# Fitting a nanobody to a bacterial transcriptional regulator

The surface this nanobody covers is a patchwork of helices and loops, where hydrophobic side chains lie among arginines and lysines. It belongs to a transcriptional regulator from Burkholderiales.

Target sequence: MKLHTYLSQERGRAAMLARALRVKPPTISEWRRGVKRVPITQCLPIERATGGEVTRADLRDDWRTVWPDYKQKPSKRK

Starting nanobody: QVQLQESGGGLVQPGGSLRLSCAASGRTLRIAGASWFRQAPGKEREFVAVAVWSINRTFYADSVQGRFTVSRDDAKNTVYLQMNSLKPEDTAVYYCAIDFYEGGEYEADYWGQGTQVTVSS

In silico complex, binder last:
Amino acid sequence: MKLHTYLSQERGRAAMLARALRVKPPTISEWRRGVKRVPITQCLPIERATGGEVTRADLRDDWRTVWPDYKQKPSKRK
Amino acid sequence: QVQLQESGGGLVQPGGSLRLSCAASGRTLRIAGASWFRQAPGKEREFVAVAVWSINRTFYADSVQGRFTVSRDDAKNTVYLQMNSLKPEDTAVYYCAIDFYEGGEYEADYWGQGTQVTVSS
């Protein structure tokens, strides 16, 4: 699911994610609004911190260019 | 204006080792994370590893787990990929991507031009 949708489902998710990634809360806000693109190196950590609910494909429009092999890795289902 | 330069590739026998470097030049902040990718001829680029030093986490593709290690040298603005126990299937052009983070601001998605690694007898 999209980052904005995930963060809107429960209170405190934005704060949890900011703590898990050790980034400031305005950074999470900029990512959810699409004002700044989520860095390549942050996509997998976000995917893991959200239990797979927000994937690299949800985080970046260019995900096919960056990770063309993504769907070929069955161990990433979790 | 950051520029990345990969180096350290070459020809190596199976079982050998190489250390790839990805050096950042220009006006750089602290290296916060790095990701390595590779692309073999006729194949799609594949994920190799990502390190996020701010949270002290590194993730590896299953095919390289236990053989490859990502590290950094902040004094040199350089990221390394140590590749041990190399196999012919590791033959590829290796690419790095680096992001910098300071004071709540990312400067991210800088890519190198690639370095060739060939594992063959």
């Amino acid at each position: 699911m999209k980052l904005h949708t995930y963060l809107s489902q429960e209170r405190g998710r934005a704060a949890m994610l900011a703590r898990a990634l050790r980034v400031k809360p305005p950074t999470i806000s900029e990512w959810r609004r699409g004002v700044k693109r989520v860095p390549i190196t942050q996509c997998l950590p976000i995917e893991r911190a959200t239990g797979g609910e927000v994937t690299r494909a949800d985080l970046r429009d260019d995900w096919r260019t960056v990770w063309p092999d993504y769907k070929q890795k069955p161990s990433k289902r979790k | 204006q950051v520029q990345l330069q990969e180096s350290g590739g070459g020809l190596v026998q199976p079982g050998g080792s190489l250390r790839l470097s990805c050096a950042a030049s220009g006006r750089t902040l602290r290296i916060a994370g790095a990701s390595w990718f590779r692309q073999a001829p006729g194949k799609e680029r594949e994920f190799v590893a990502v390190a996020v030093w701010s949270i002290n986490r590194t993730f590896y593709a299953d095919s390289v787990q236990g053989r490859f290690t990502v590290s950094r040298d902040d004094a040199k603005n350089t990221v390394y990929l140590q590749m041990n126990s190399l196999k012919p299937e590791d033959t590829a052009v290796y690419y790095c991507a680096i992001d910098f983070y300071e004071g709540g601001e990312y400067e991210a998605d800088y890519w190198g031009q690639g370095t060739q690694v060939t594992v063959s007898s």

All structures and binding effects here are model predictions, not experimental findings. Residues are numbered sequentially along each chain, without an antibody numbering scheme. Each variant is built on, and compared with, the best design so far, called the working design.

## The CDR3 and CDR2 loops

Q: What's the binding verdict on A to W at position 108, in the binder's CDR3?

A: Unfavorable: predicted binding is weaker. Alanine rests against target P39, whereas tryptophan lies against target R37 instead. The large ring may not fit the spot beside the proline.

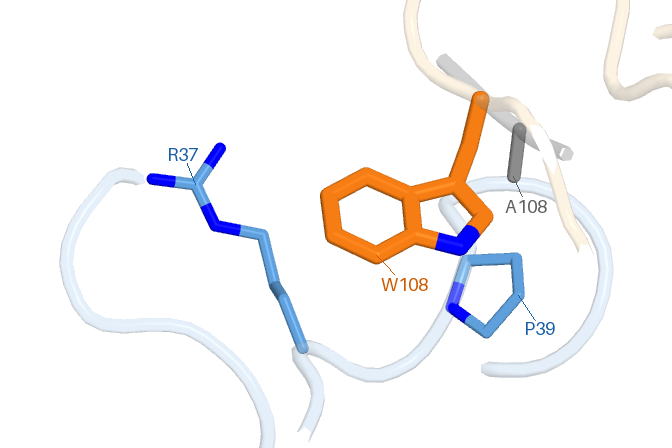
A to W at position 108 near target R37 and P39, with the old side chain gray, the new one orange and target residues blue. Throughout, dashed lines are the polar contacts of just the one model drawn; some don't hold up in repeat predictions, and the text doesn't count them.

Q: Is Y to I at position 101, in CDR3, a gain-of-affinity change?

A: No, predicted affinity is about the same. Tyrosine touches target V23 and hydrogen-bonds to the backbone of target K24. Isoleucine keeps neither contact, at little apparent cost, and Y101 stays.

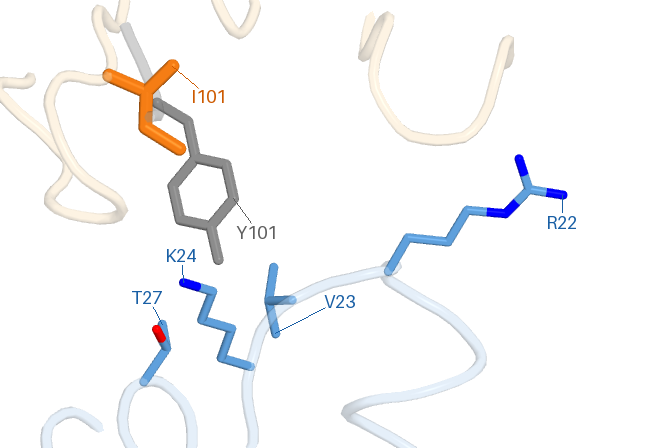
Y to I at position 101, with target R22, V23, K24 and T27.

Q: Would F to E at position 59, in CDR2, be worth keeping?

A: Not especially; computed binding barely changes. Phenylalanine covers target L44, P45 and R48. Glutamate keeps L44, loses P45 and forms a salt bridge with R48, perhaps an even trade of packing for charge pairing.

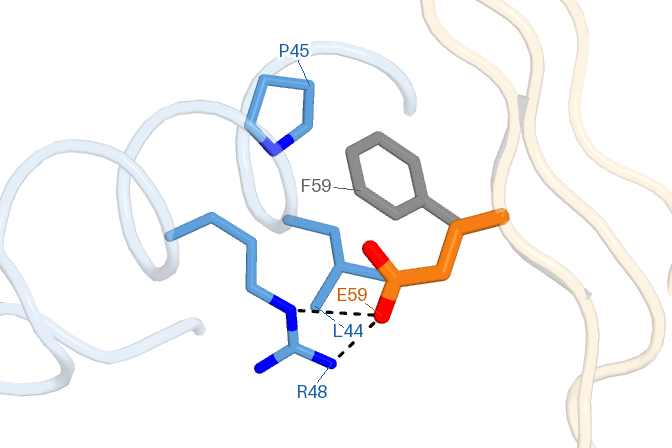
F to E at position 59, with target L44, P45 and R48.

Q: Which way does binding move with D to L at position 99, in CDR3?

A: Downward: modelled binding deteriorates. Both side chains touch target P39 and T41, and leucine also reaches Q42, but it cannot replace aspartate's hydrogen bond to T41. Binder Y106 also loses contact with target W31 and P39. Either loss could contribute.

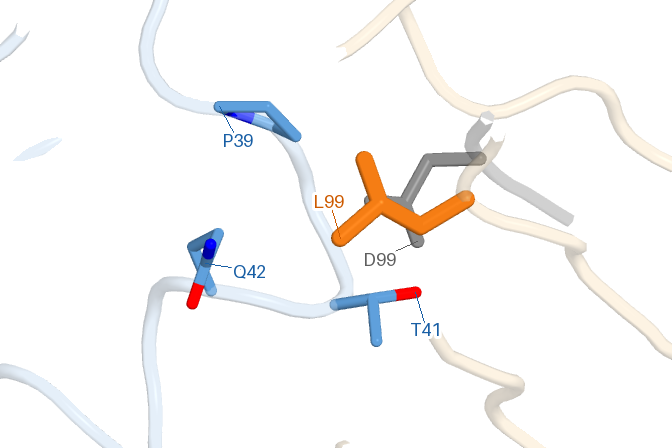
D to L at position 99, with target P39, T41 and Q42.

Q: What's the verdict on W to F at position 53, in CDR2?

A: Favorable: predicted binding is stronger, and F53 enters the working design. Neither ring has a lasting target contact, so the benefit is probably indirect. Binder F47 now meets target L44, and binder R57 no longer sits near the like-charged target R48.

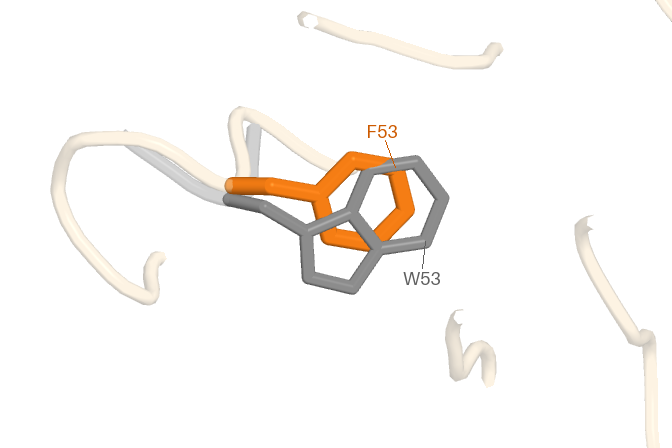
W to F at position 53, with no target residue close enough to draw.

## CDR3 along target T27, W31 and K36

Q: Does E to S at position 105, in CDR3, gain affinity?

A: No, expected affinity is essentially unchanged. A hydrogen bond to target K36 replaces glutamate's salt bridge. Binder Y101 and G104 pick up contacts nearby, which may compensate.

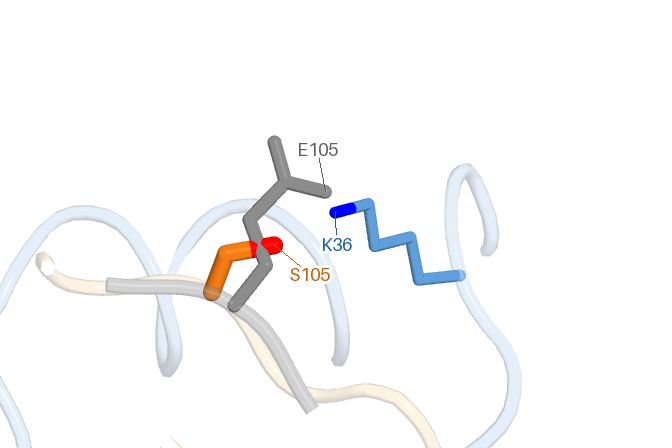
E to S at position 105, with target K36.

Q: If E to Y at position 105 were adopted, would it be worth keeping?

A: Not especially; predicted binding hardly moves, so E105 stays. Tyrosine only grazes target K36, while binder Y101 again gains contacts. Together with serine, this suggests the salt bridge is dispensable.

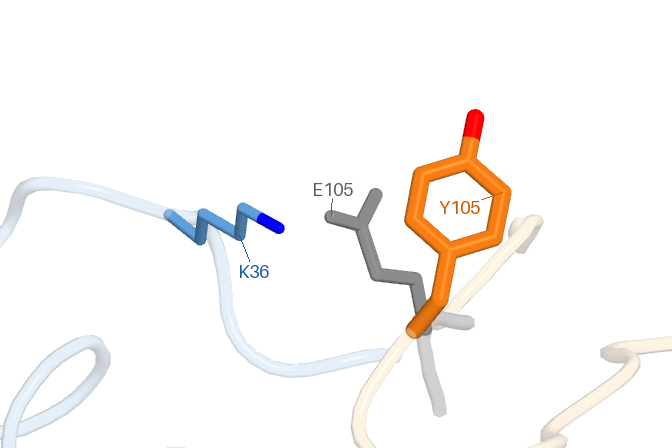
E to Y at position 105, with target K36.

Q: In which direction does Y to F at position 106, in CDR3, take binding?

A: Upward: computed binding improves, and F106 is carried forward. Both rings nestle among target V23, T27, W31 and P39. Removing the hydroxyl turns a hydrogen bond with target Q42 into a packing contact, and binder Y101 and G104 gain hydrogen bonds to target K24 and T27, respectively. This largely nonpolar patch seems to prefer a plain ring.

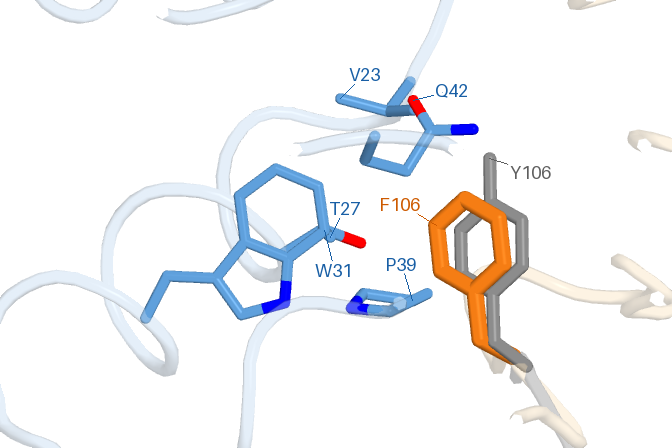
Y to F at position 106, with target V23, T27, W31, P39 and Q42.

## Beside target T41 and V23

Q: What's the binding verdict on G to H at position 33, in CDR1?

A: Unfavorable: predicted binding is far weaker. Glycine just brushes target T41, and with histidine the binder cannot be placed reliably. Crowding is plausible, but there are no dependable contacts to confirm it.

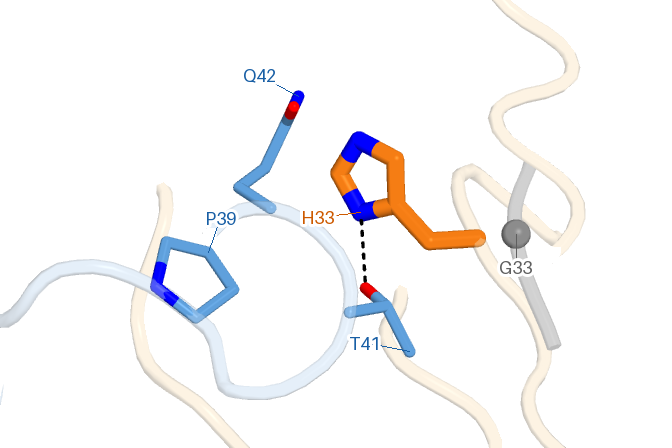
G to H at position 33, with target P39, T41 and Q42.

Q: Is Y to A at position 101, in CDR3, a gain-of-affinity change?

A: No, it sharply reduces modelled affinity. Tyrosine's contacts with target V23 and K24 vanish, along with the binder's hydrogen bonds to target R22 and T27 and its salt bridge to K36. Since isoleucine is tolerated without steady contacts of its own, bulk here may support the loop's shape.

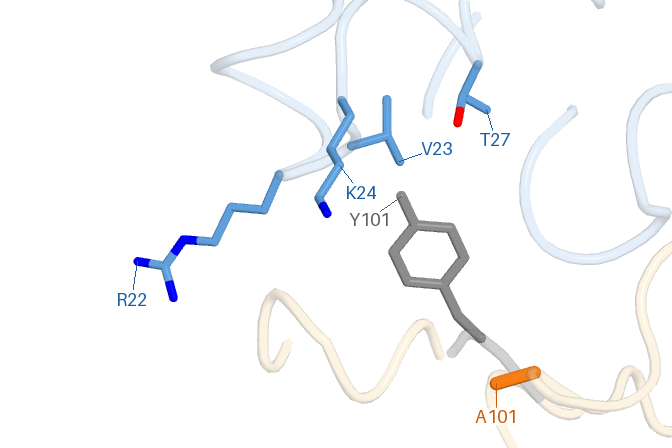
Y to A at position 101, with target R22, V23, K24 and T27.

## CDR2 and the helix bearing target L44

Q: Would R to F at position 57 together with F to I at position 59, both in CDR2, be worth keeping?

A: Yes, predicted binding improves, and both join the working design. R57 has no stable target contact, but F57 takes over target L44, P45 and R48 from F59, while I59 only skims L44 and R48. Binder V52 and D99 also gain contacts. A ring may reach this patch better from position 57, though neither change is tested alone.

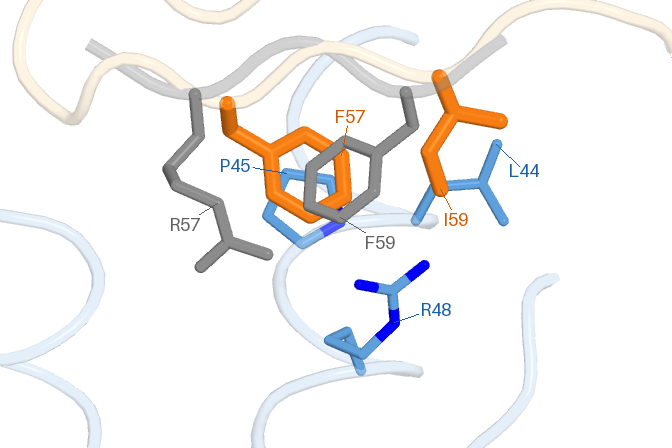
R to F at position 57 and F to I at position 59, with target L44, P45 and R48.

## The surface from target V23 to Q42

Q: Which way does binding move with F to S at position 106?

A: Downward: expected binding weakens. Serine gives up the ring's whole patch around target W31 and P39, making only glancing contact with K36 and R37. Binder D99 also loses hydrogen bonds to the target backbone, so the ring may help seat its neighbors.

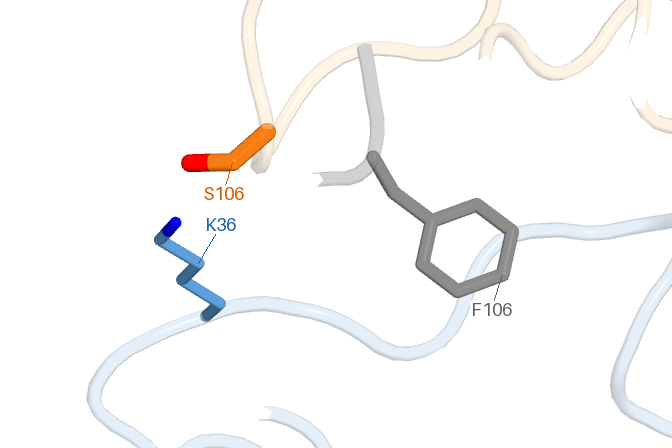
F to S at position 106, with target K36 and the old binder overlaid on the new pose.

Q: What's the verdict on Y to L at position 101?

A: Indifferent: no real change in binding is predicted, and Y101 stays. Like isoleucine, leucine lets go of target V23 and K24, consistent with size mattering more than those contacts.

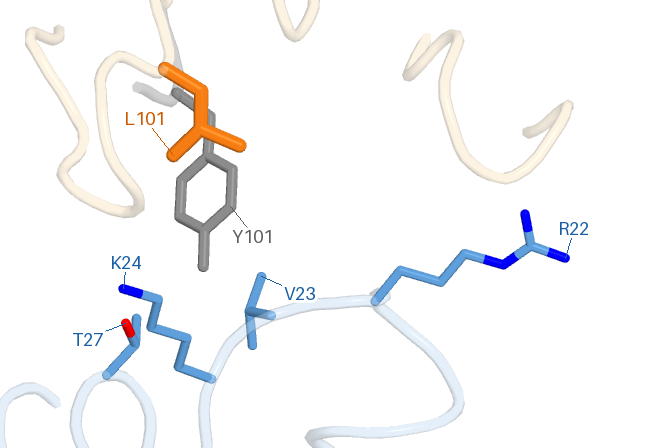
Y to L at position 101, with target R22, V23, K24 and T27.

Q: Does F to Q at position 106 gain affinity?

A: No, it reduces computed affinity. Glutamine finds no steady partner where the ring spans target V23, T27, W31, P39 and Q42, and binder D99 again loses hydrogen bonds to the target backbone. A longer polar side chain appears to be no substitute for the ring either.

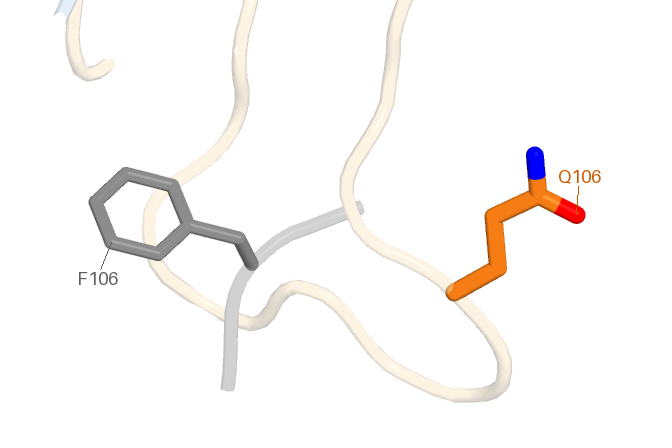
F to Q at position 106, with the old binder overlaid on the new pose and no target residue close enough to draw.

Q: Would G to D at position 33 together with Y to P at position 101 be worth keeping?

A: No, predicted binding declines steeply. Aspartate presses on target T41, which glycine only brushes, and hydrogen-bonds to Q42. Proline drops tyrosine's contacts with target V23 and K24, and binder R45, V52 and D99 lose contacts too. Crowding at position 33 or a distorted CDR3 could be responsible; this variant cannot separate them.

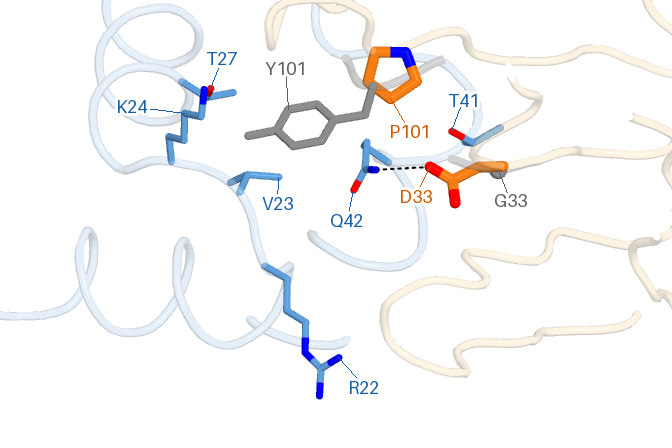
G to D at position 33 and Y to P at position 101, with target R22, V23, K24, T27, T41 and Q42.

Q: In which direction does Y to R at position 101 take binding?

A: Neither way: modelled binding is about level, so the working design stands. Arginine exchanges tyrosine's contacts for a hydrogen bond to the backbone of target R22. Again, a large side chain seems sufficient.

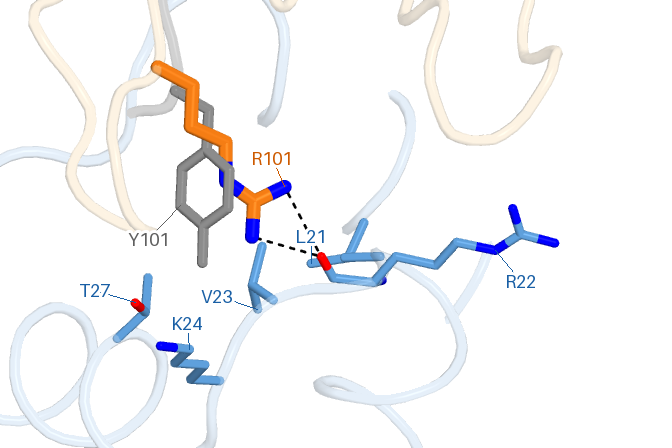
Y to R at position 101, with target L21, R22, V23, K24 and T27.

## The whole interface

The best design carries W to F at position 53, R to F at position 57, F to I at position 59 and Y to F at position 106. It is predicted to bind far better than the starting nanobody, with a confidently modelled interface.

Final sequence: QVQLQESGGGLVQPGGSLRLSCAASGRTLRIAGASWFRQAPGKEREFVAVAVFSINFTIYADSVQGRFTVSRDDAKNTVYLQMNSLKPEDTAVYYCAIDFYEGGEFEADYWGQGTQVTVSS

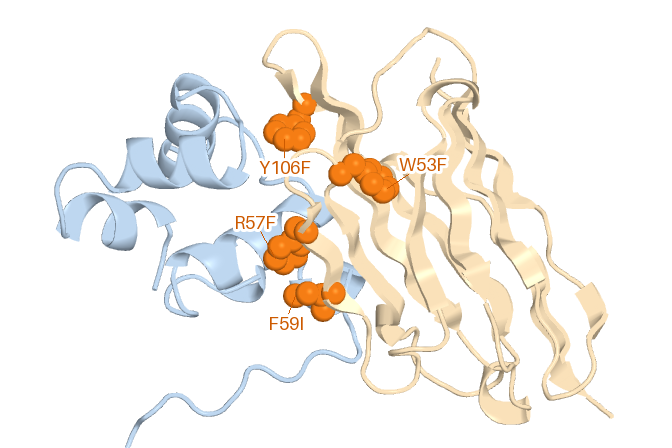
The final complex, with the target pale blue, the binder pale orange and side chains that differ from the start as orange spheres.

The predictions favor hydrophobic rings on either side of a polar anchor. Binder F106 covers the patch around target W31 and P39, while F57, tested only alongside I59, covers target L44, P45 and R48. Binder D99 hydrogen-bonds to target I40 and T41. Away from direct contact, phenylalanine is preferred to tryptophan at binder position 53.

The binder's framework residues F37, F47 and W111 add packing around target I40, L44 and W67, and binder D109 pairs with target R37 and R60, though no variant tests these positions.

The predictions also favor keeping glycine at binder position 33, alanine at 108 and a sizeable side chain at 101, while 105 is permissive. They argue against histidine at 33, leucine at 99, alanine at 101, serine or glutamine at 106, tryptophan at 108, and the combination of D33 with P101.